# Minibinder variants against a Halorubrum DDE-type integrase/transposase/recombinase

Target sequence: MAEIVRFRMESAYLNTRLHGQKFWLYGAVDPQTNEILHVSLYPTVNKQTTRWFLTELHWRYQLDNVEFLVDDADYLGLVLAEDGYRFQIIRHGNRNAIERVFWGIERRTSSFANSFSNVALETAQNWLEAFAVYHNSRQT

Starting binder: MKYDDKFSASLDDLKKFAESIADSFPDEEMKKLVEKFKKAISSDDFTKDEFLEFMDELLELLDKR

In silico complex, binder last:
Amino acid sequence: MAEIVRFRMESAYLNTRLHGQKFWLYGAVDPQTNEILHVSLYPTVNKQTTRWFLTELHWRYQLDNVEFLVDDADYLGLVLAEDGYRFQIIRHGNRNAIERVFWGIERRTSSFANSFSNVALETAQNWLEAFAVYHNSRQT
Amino acid sequence: MKYDDKFSASLDDLKKFAESIADSFPDEEMKKLVEKFKKAISSDDFTKDEFLEFMDELLELLDKR
């Protein structure tokens, strides 16, 4: 019998622009271990970007026994419901694992905004994945 | 559940990003760190521990700003 595993999933505006364009950050975190499961940048948020993020997550993990924990952003809950995932809408204080991860990313991108804004989207995405590897090494 | 072996990062893209950081923060500490990293990734024996050390030093310097 497979156990239910919970993933905290969230999206947020990234304050730093890439070449003058705003981007959205998607992230998934294991709330028990505080590990980043996946992060991605998209130029917008809607049902399609949410499905793209879930596809990327499925490349990395089995999702059959996952229950997603999400905030009340419409596109997150709508896609999870339409595509048959288990999920809950959860309100969290400012200390939950994924908000702390997003805050850390945001603070650091603000610190090097010129550097971050001058690189291609692929390079920025690779930086976020490198940050995730680093973050996860500090959790264990 | 171990997730970190599911990520990959292009060392060439990290090199480009590190160079961009050094251009934005031209102080001596940052320049030394970025040059150290560029030399390390050019060698055949670059390790994950060296990558983690670079990230630790980089984020510490960025947090001072």

All structures and effects described here are model predictions, and none has been tested in the laboratory.

## The N-terminal loop and the helix faces

Y3W with M55I scored below the starting design, which was the first running best. Binder Y3, in the N-terminal loop, had touched target L37, and M55, in helix 3, had lain against target W127 and Y134. The variant could not be placed reliably, and neither swap could be blamed alone.

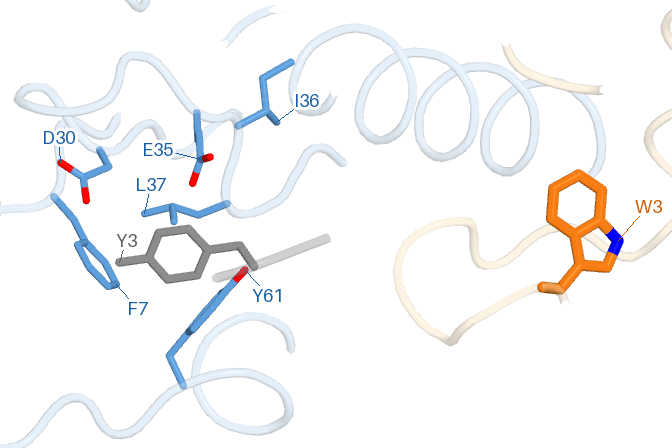
Y3W overlaid on the earlier pose near target L37 and Y61, with the old side chain gray, the new one orange and target residues blue. In every panel, a dashed line is a polar contact in that particular model; the text counts only contacts that most of the models share.

F17S with F51K was predicted to be deleterious and gave no dependable pose. Binder F17, in helix 1, had met target F112, F116, V119 and W127, while F51, in helix 3, had covered target A130 and V133. Polar side chains probably suited these nonpolar surfaces poorly.

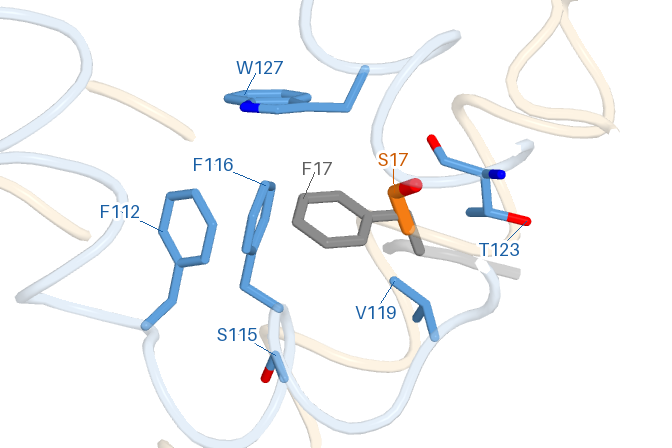
F17S overlaid on the earlier pose near target F112, F116 and W127.

F17W with D63R also scored below the start, with its placement uncertain. Tryptophan may have crowded the aromatic site. Arginine put a positive charge at the end of helix 3, where binder D63 had formed salt bridges with target R107 and R108.

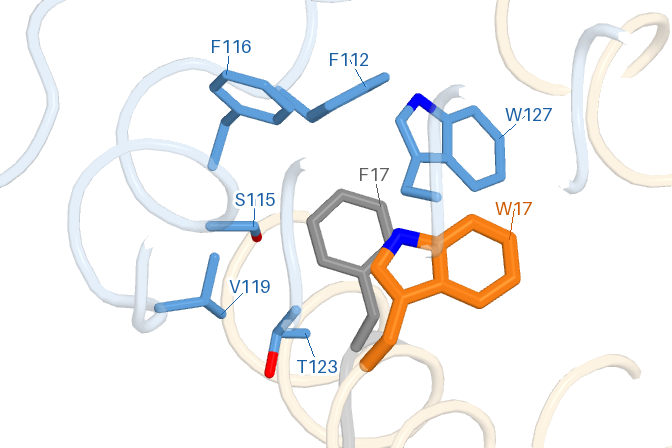
F17W overlaid on the earlier pose near target F112, F116 and W127.

D63P alone was predicted to impair binding, and no reliable complex emerged. Proline could not pair with the target arginines and may also have distorted the helix end.

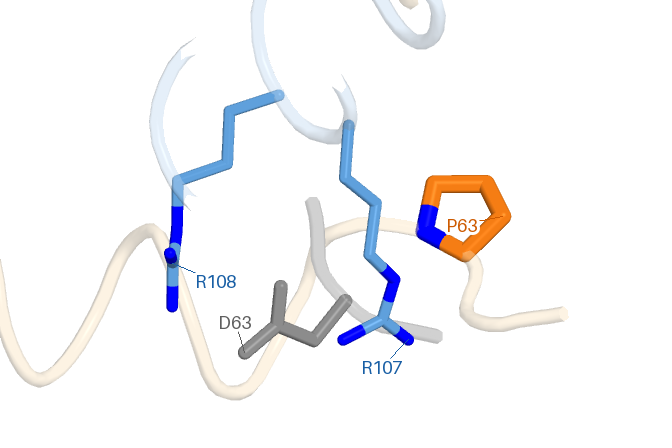
D63P overlaid on the earlier pose beside target R107 and R108.

M55Y fell below the start in score and left the pose unresolved. Flexible methionine presumably fitted against target W127 and Y134 more easily than a rigid ring.

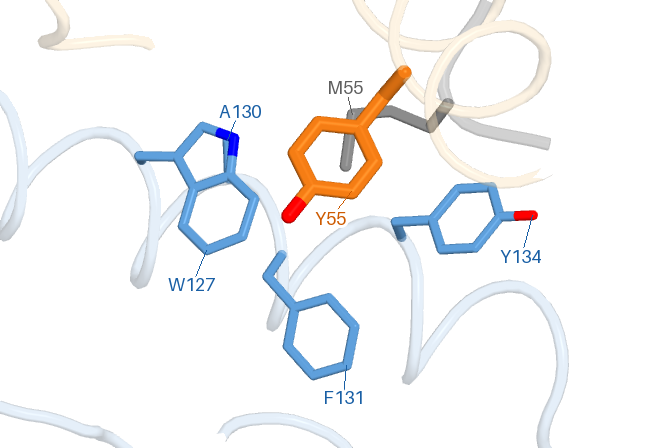
M55Y beside target W127, F131 and Y134.

## Helix 1 and the target's C-terminal helix

S10Y was predicted to improve binding greatly and became the running best. The serine, in binder helix 1, had only grazed target N126, whereas tyrosine reached target V133, plausibly adding buried surface. The pose also shifted: binder I21 gained target F116 and binder S20 gained target T123, while binder F25 left target F112.

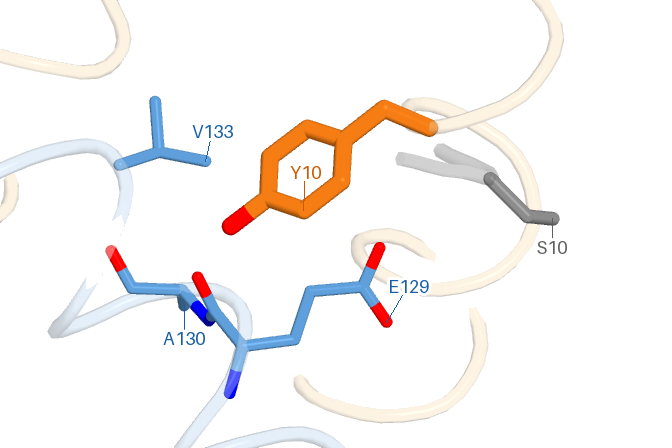
S10Y near target E129, A130 and V133, with the old binder overlaid on the new pose.

D56I scored far below the running best. In binder helix 3, D56 had hydrogen-bonded to target Y134 and formed a salt bridge with target R138. Isoleucine touched target V133 and Y134 in a different pose, apparently a poor exchange for those polar bonds.

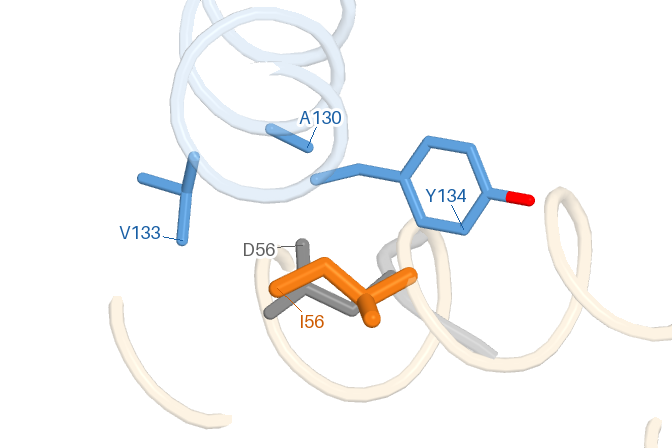
D56I near target V133 and Y134, with the old binder overlaid on the new pose.

## The loop after helix 1 and the face of helix 3

F25Y was predicted to be strongly deleterious, and its position on the target was uncertain. Binder F25, in the loop after helix 1, had no stable target contact by then, so the contacts did not explain the result.

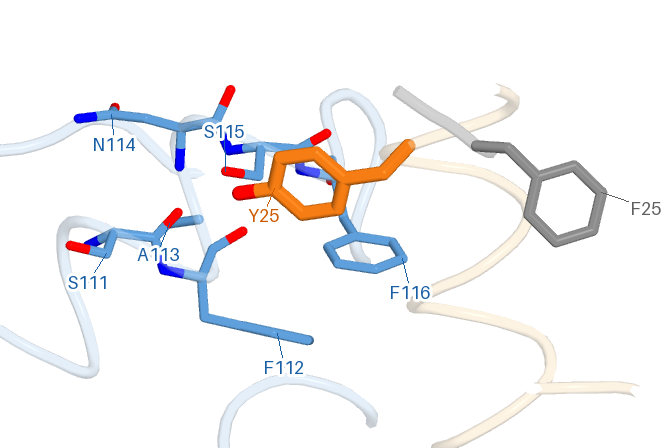
F25Y overlaid on the earlier pose near target F112, S115 and F116.

F25T with L59I scored above the running best, and both swaps were carried forward. Binder T25 gained contact with target F116. In helix 3, I59 kept the leucine's contacts with target R108 and Y134 and met target F131 in place of W127. Either change could have improved the fit.

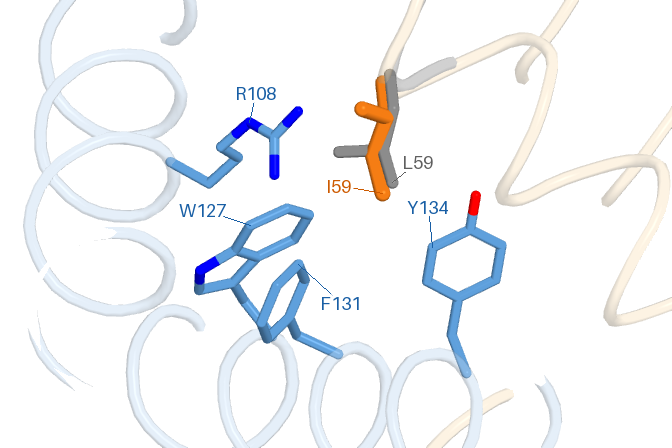
L59I among target R108, W127, F131 and Y134.

D13G with L52V was predicted to impair binding severely and yielded no trustworthy pose. Glycine removed a like charge near target E129 but may have loosened binder helix 1. Valine shortened a helix 3 side chain that had reached target Y134 and S137.

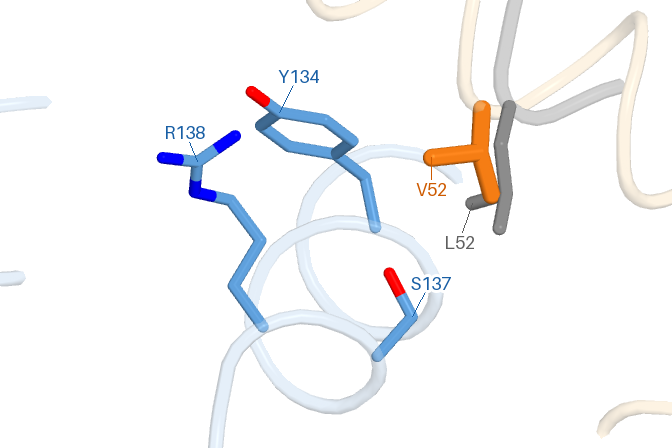
L52V near target Y134, S137 and R138.

## The central hydrophobic surface

F17H with P26H scored below the running best. Binder H17 hydrogen-bonded to target T123 but lost the phenylalanine's contacts with target F112 and W127, suggesting that the more polar ring suited that site less well. In the loop, binder H26 lost the proline's contact with target S115.

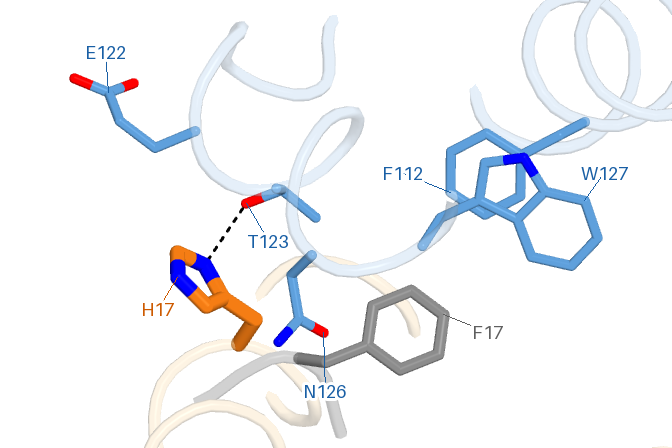
F17H among target F112, E122, T123, N126 and W127.

L14F was predicted to be beneficial and was kept. The leucine, in binder helix 1, had touched target A130, and the larger ring extended to target E129 as well, probably covering that helix more fully. Binder D13 also gained a backbone hydrogen bond to target N126, and binder K16 a salt bridge with target E122, although some helix 3 contacts were lost.

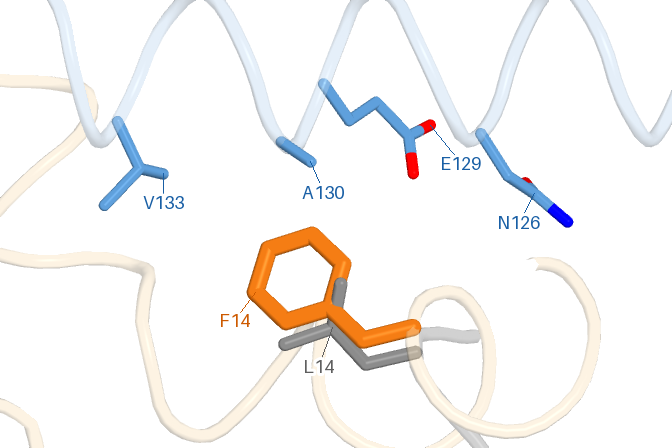
L14F near target N126, E129, A130 and V133.

F51V scored far below the running best. Binder V51 no longer held contact with target A130 and V133, and the pose shifted. These small target side chains appeared to need a large partner to reach them.

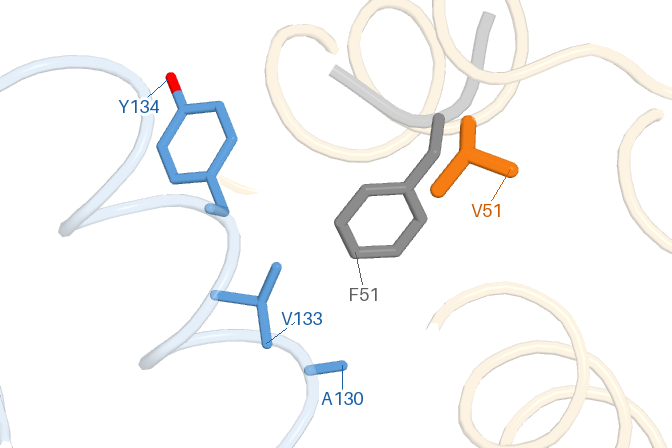
F51V near target A130, V133 and Y134.

F14I with D63N was predicted to be highly deleterious. Binder I14 kept target A130 but lost E129, and neutral N63 only brushed target R108, leaving the salt bridges broken. Both losses could have contributed.

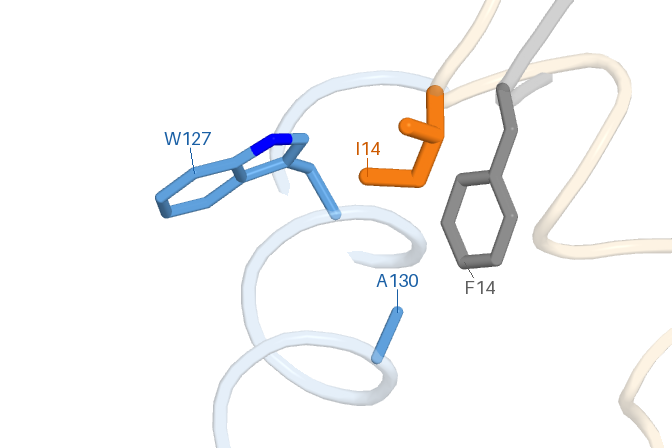
F14I near target W127 and A130, with the old binder overlaid on the new pose.

F7Y with I59Q scored far below the running best and could not be placed with confidence. Binder F7, in helix 1, had made only marginal contact with target V133. I59 had nestled among target R108, W127, F131 and Y134, making polar glutamine the likelier, though unproven, cause.

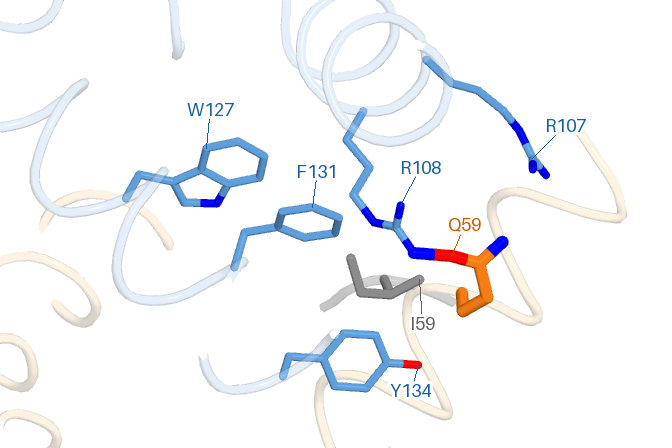
I59Q among target R108, W127, F131 and Y134.

For F17S with I59Y, the prediction was greatly impaired binding. Binder S17 lost target F112 and scarcely reached W127. Binder Y59 kept target R108, F131 and Y134 but lost W127. Both swaps thus withdrew contact from the same tryptophan, which may explain the drop.

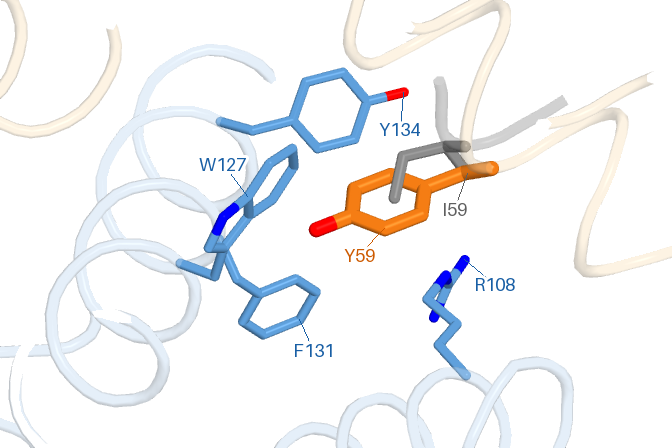
I59Y among target R108, W127, F131 and Y134.

## The interface rim and the aromatic cluster

P26T with K48R scored above the running best, and both swaps were retained. Their own contacts explained little: binder T26 had no persistent partner, and R48, in helix 3, only skimmed target S137, much as the lysine had V133. Binder S24, V34 and L58 gained contact with target F116, so the benefit may have been indirect.

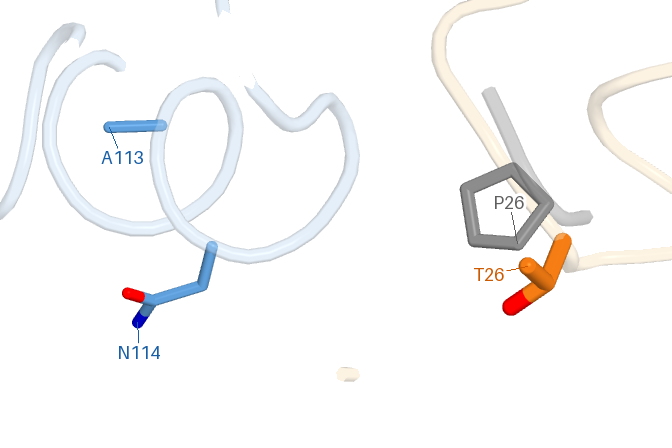
P26T near target A113 and N114.

D13G with D56E was predicted to impair binding. Binder G13 lost the backbone hydrogen bond to target N126. Binder E56 still touched target Y134, but without the hydrogen bond or the salt bridge to target R138. Keeping the charge with a longer side chain did not preserve those bonds in this pair.

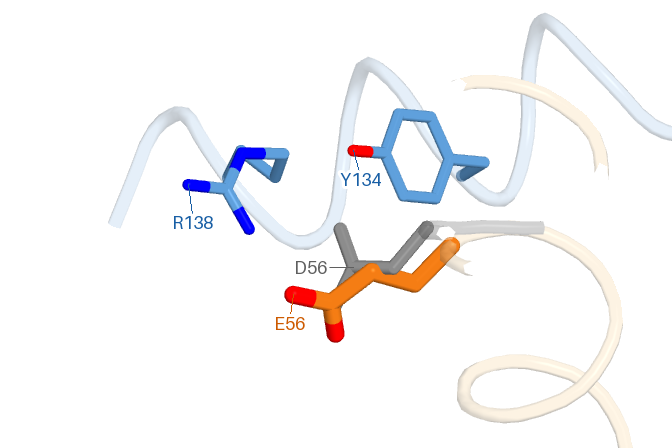
D56E near target Y134 and R138.

F17V scored far below the running best. Binder V17 kept target F112 but lost T123, N126 and W127, and binder V34 and L58 lost target F116. Hydrophobic character alone seemed insufficient without the reach of the ring.

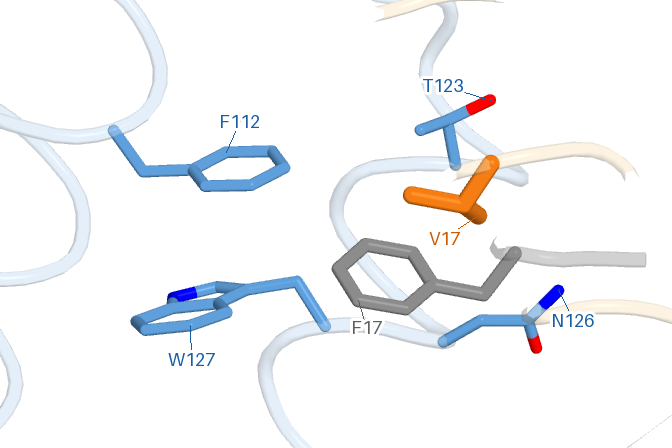
F17V among target F112, T123, N126 and W127.

## The interface as a whole

The best design carried S10Y, L14F, F25T, P26T, K48R and L59I. It scored far above the start, with a confidently predicted interface.

Final binder: MKYDDKFSAYLDDFKKFAESIADSTTDEEMKKLVEKFKKAISSDDFTRDEFLEFMDELIELLDKR

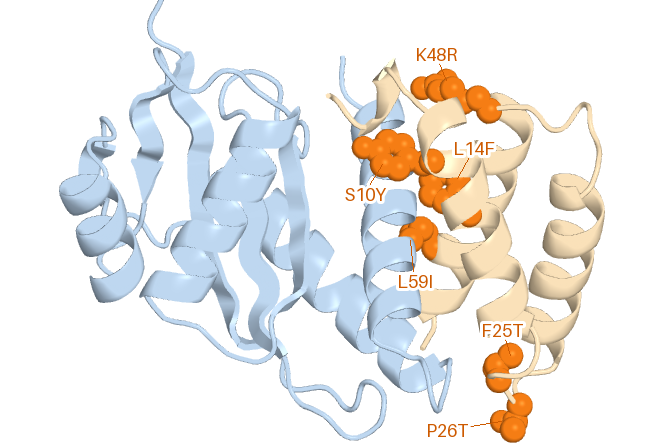
The final complex, with the target pale blue, the binder pale orange and side chains that differ from the start as orange spheres.

The predictions favored large hydrophobic side chains along the target's C-terminal helix. Binder F17 met target F112 and W127, F51 covered target A130 and V133, and aromatic rings at binder positions 10 and 14 added contact around target E129. Binder M55 and I59 supplied aliphatic contact with target W127 and Y134, while I21, T25, V34 and L58 gathered around target F116.

At the edge, the predictions favored aspartate at binder position 56, facing target Y134 and R138, and at 63, facing target R107 and R108. They disfavored valine at binder positions 17 and 51, tyrosine at 25 and 55, isoleucine at 56 and proline at 63. Polar residues at binder positions 17, 51 and 59 and glycine at 13 also appeared unfavorable, but were tried only alongside other swaps.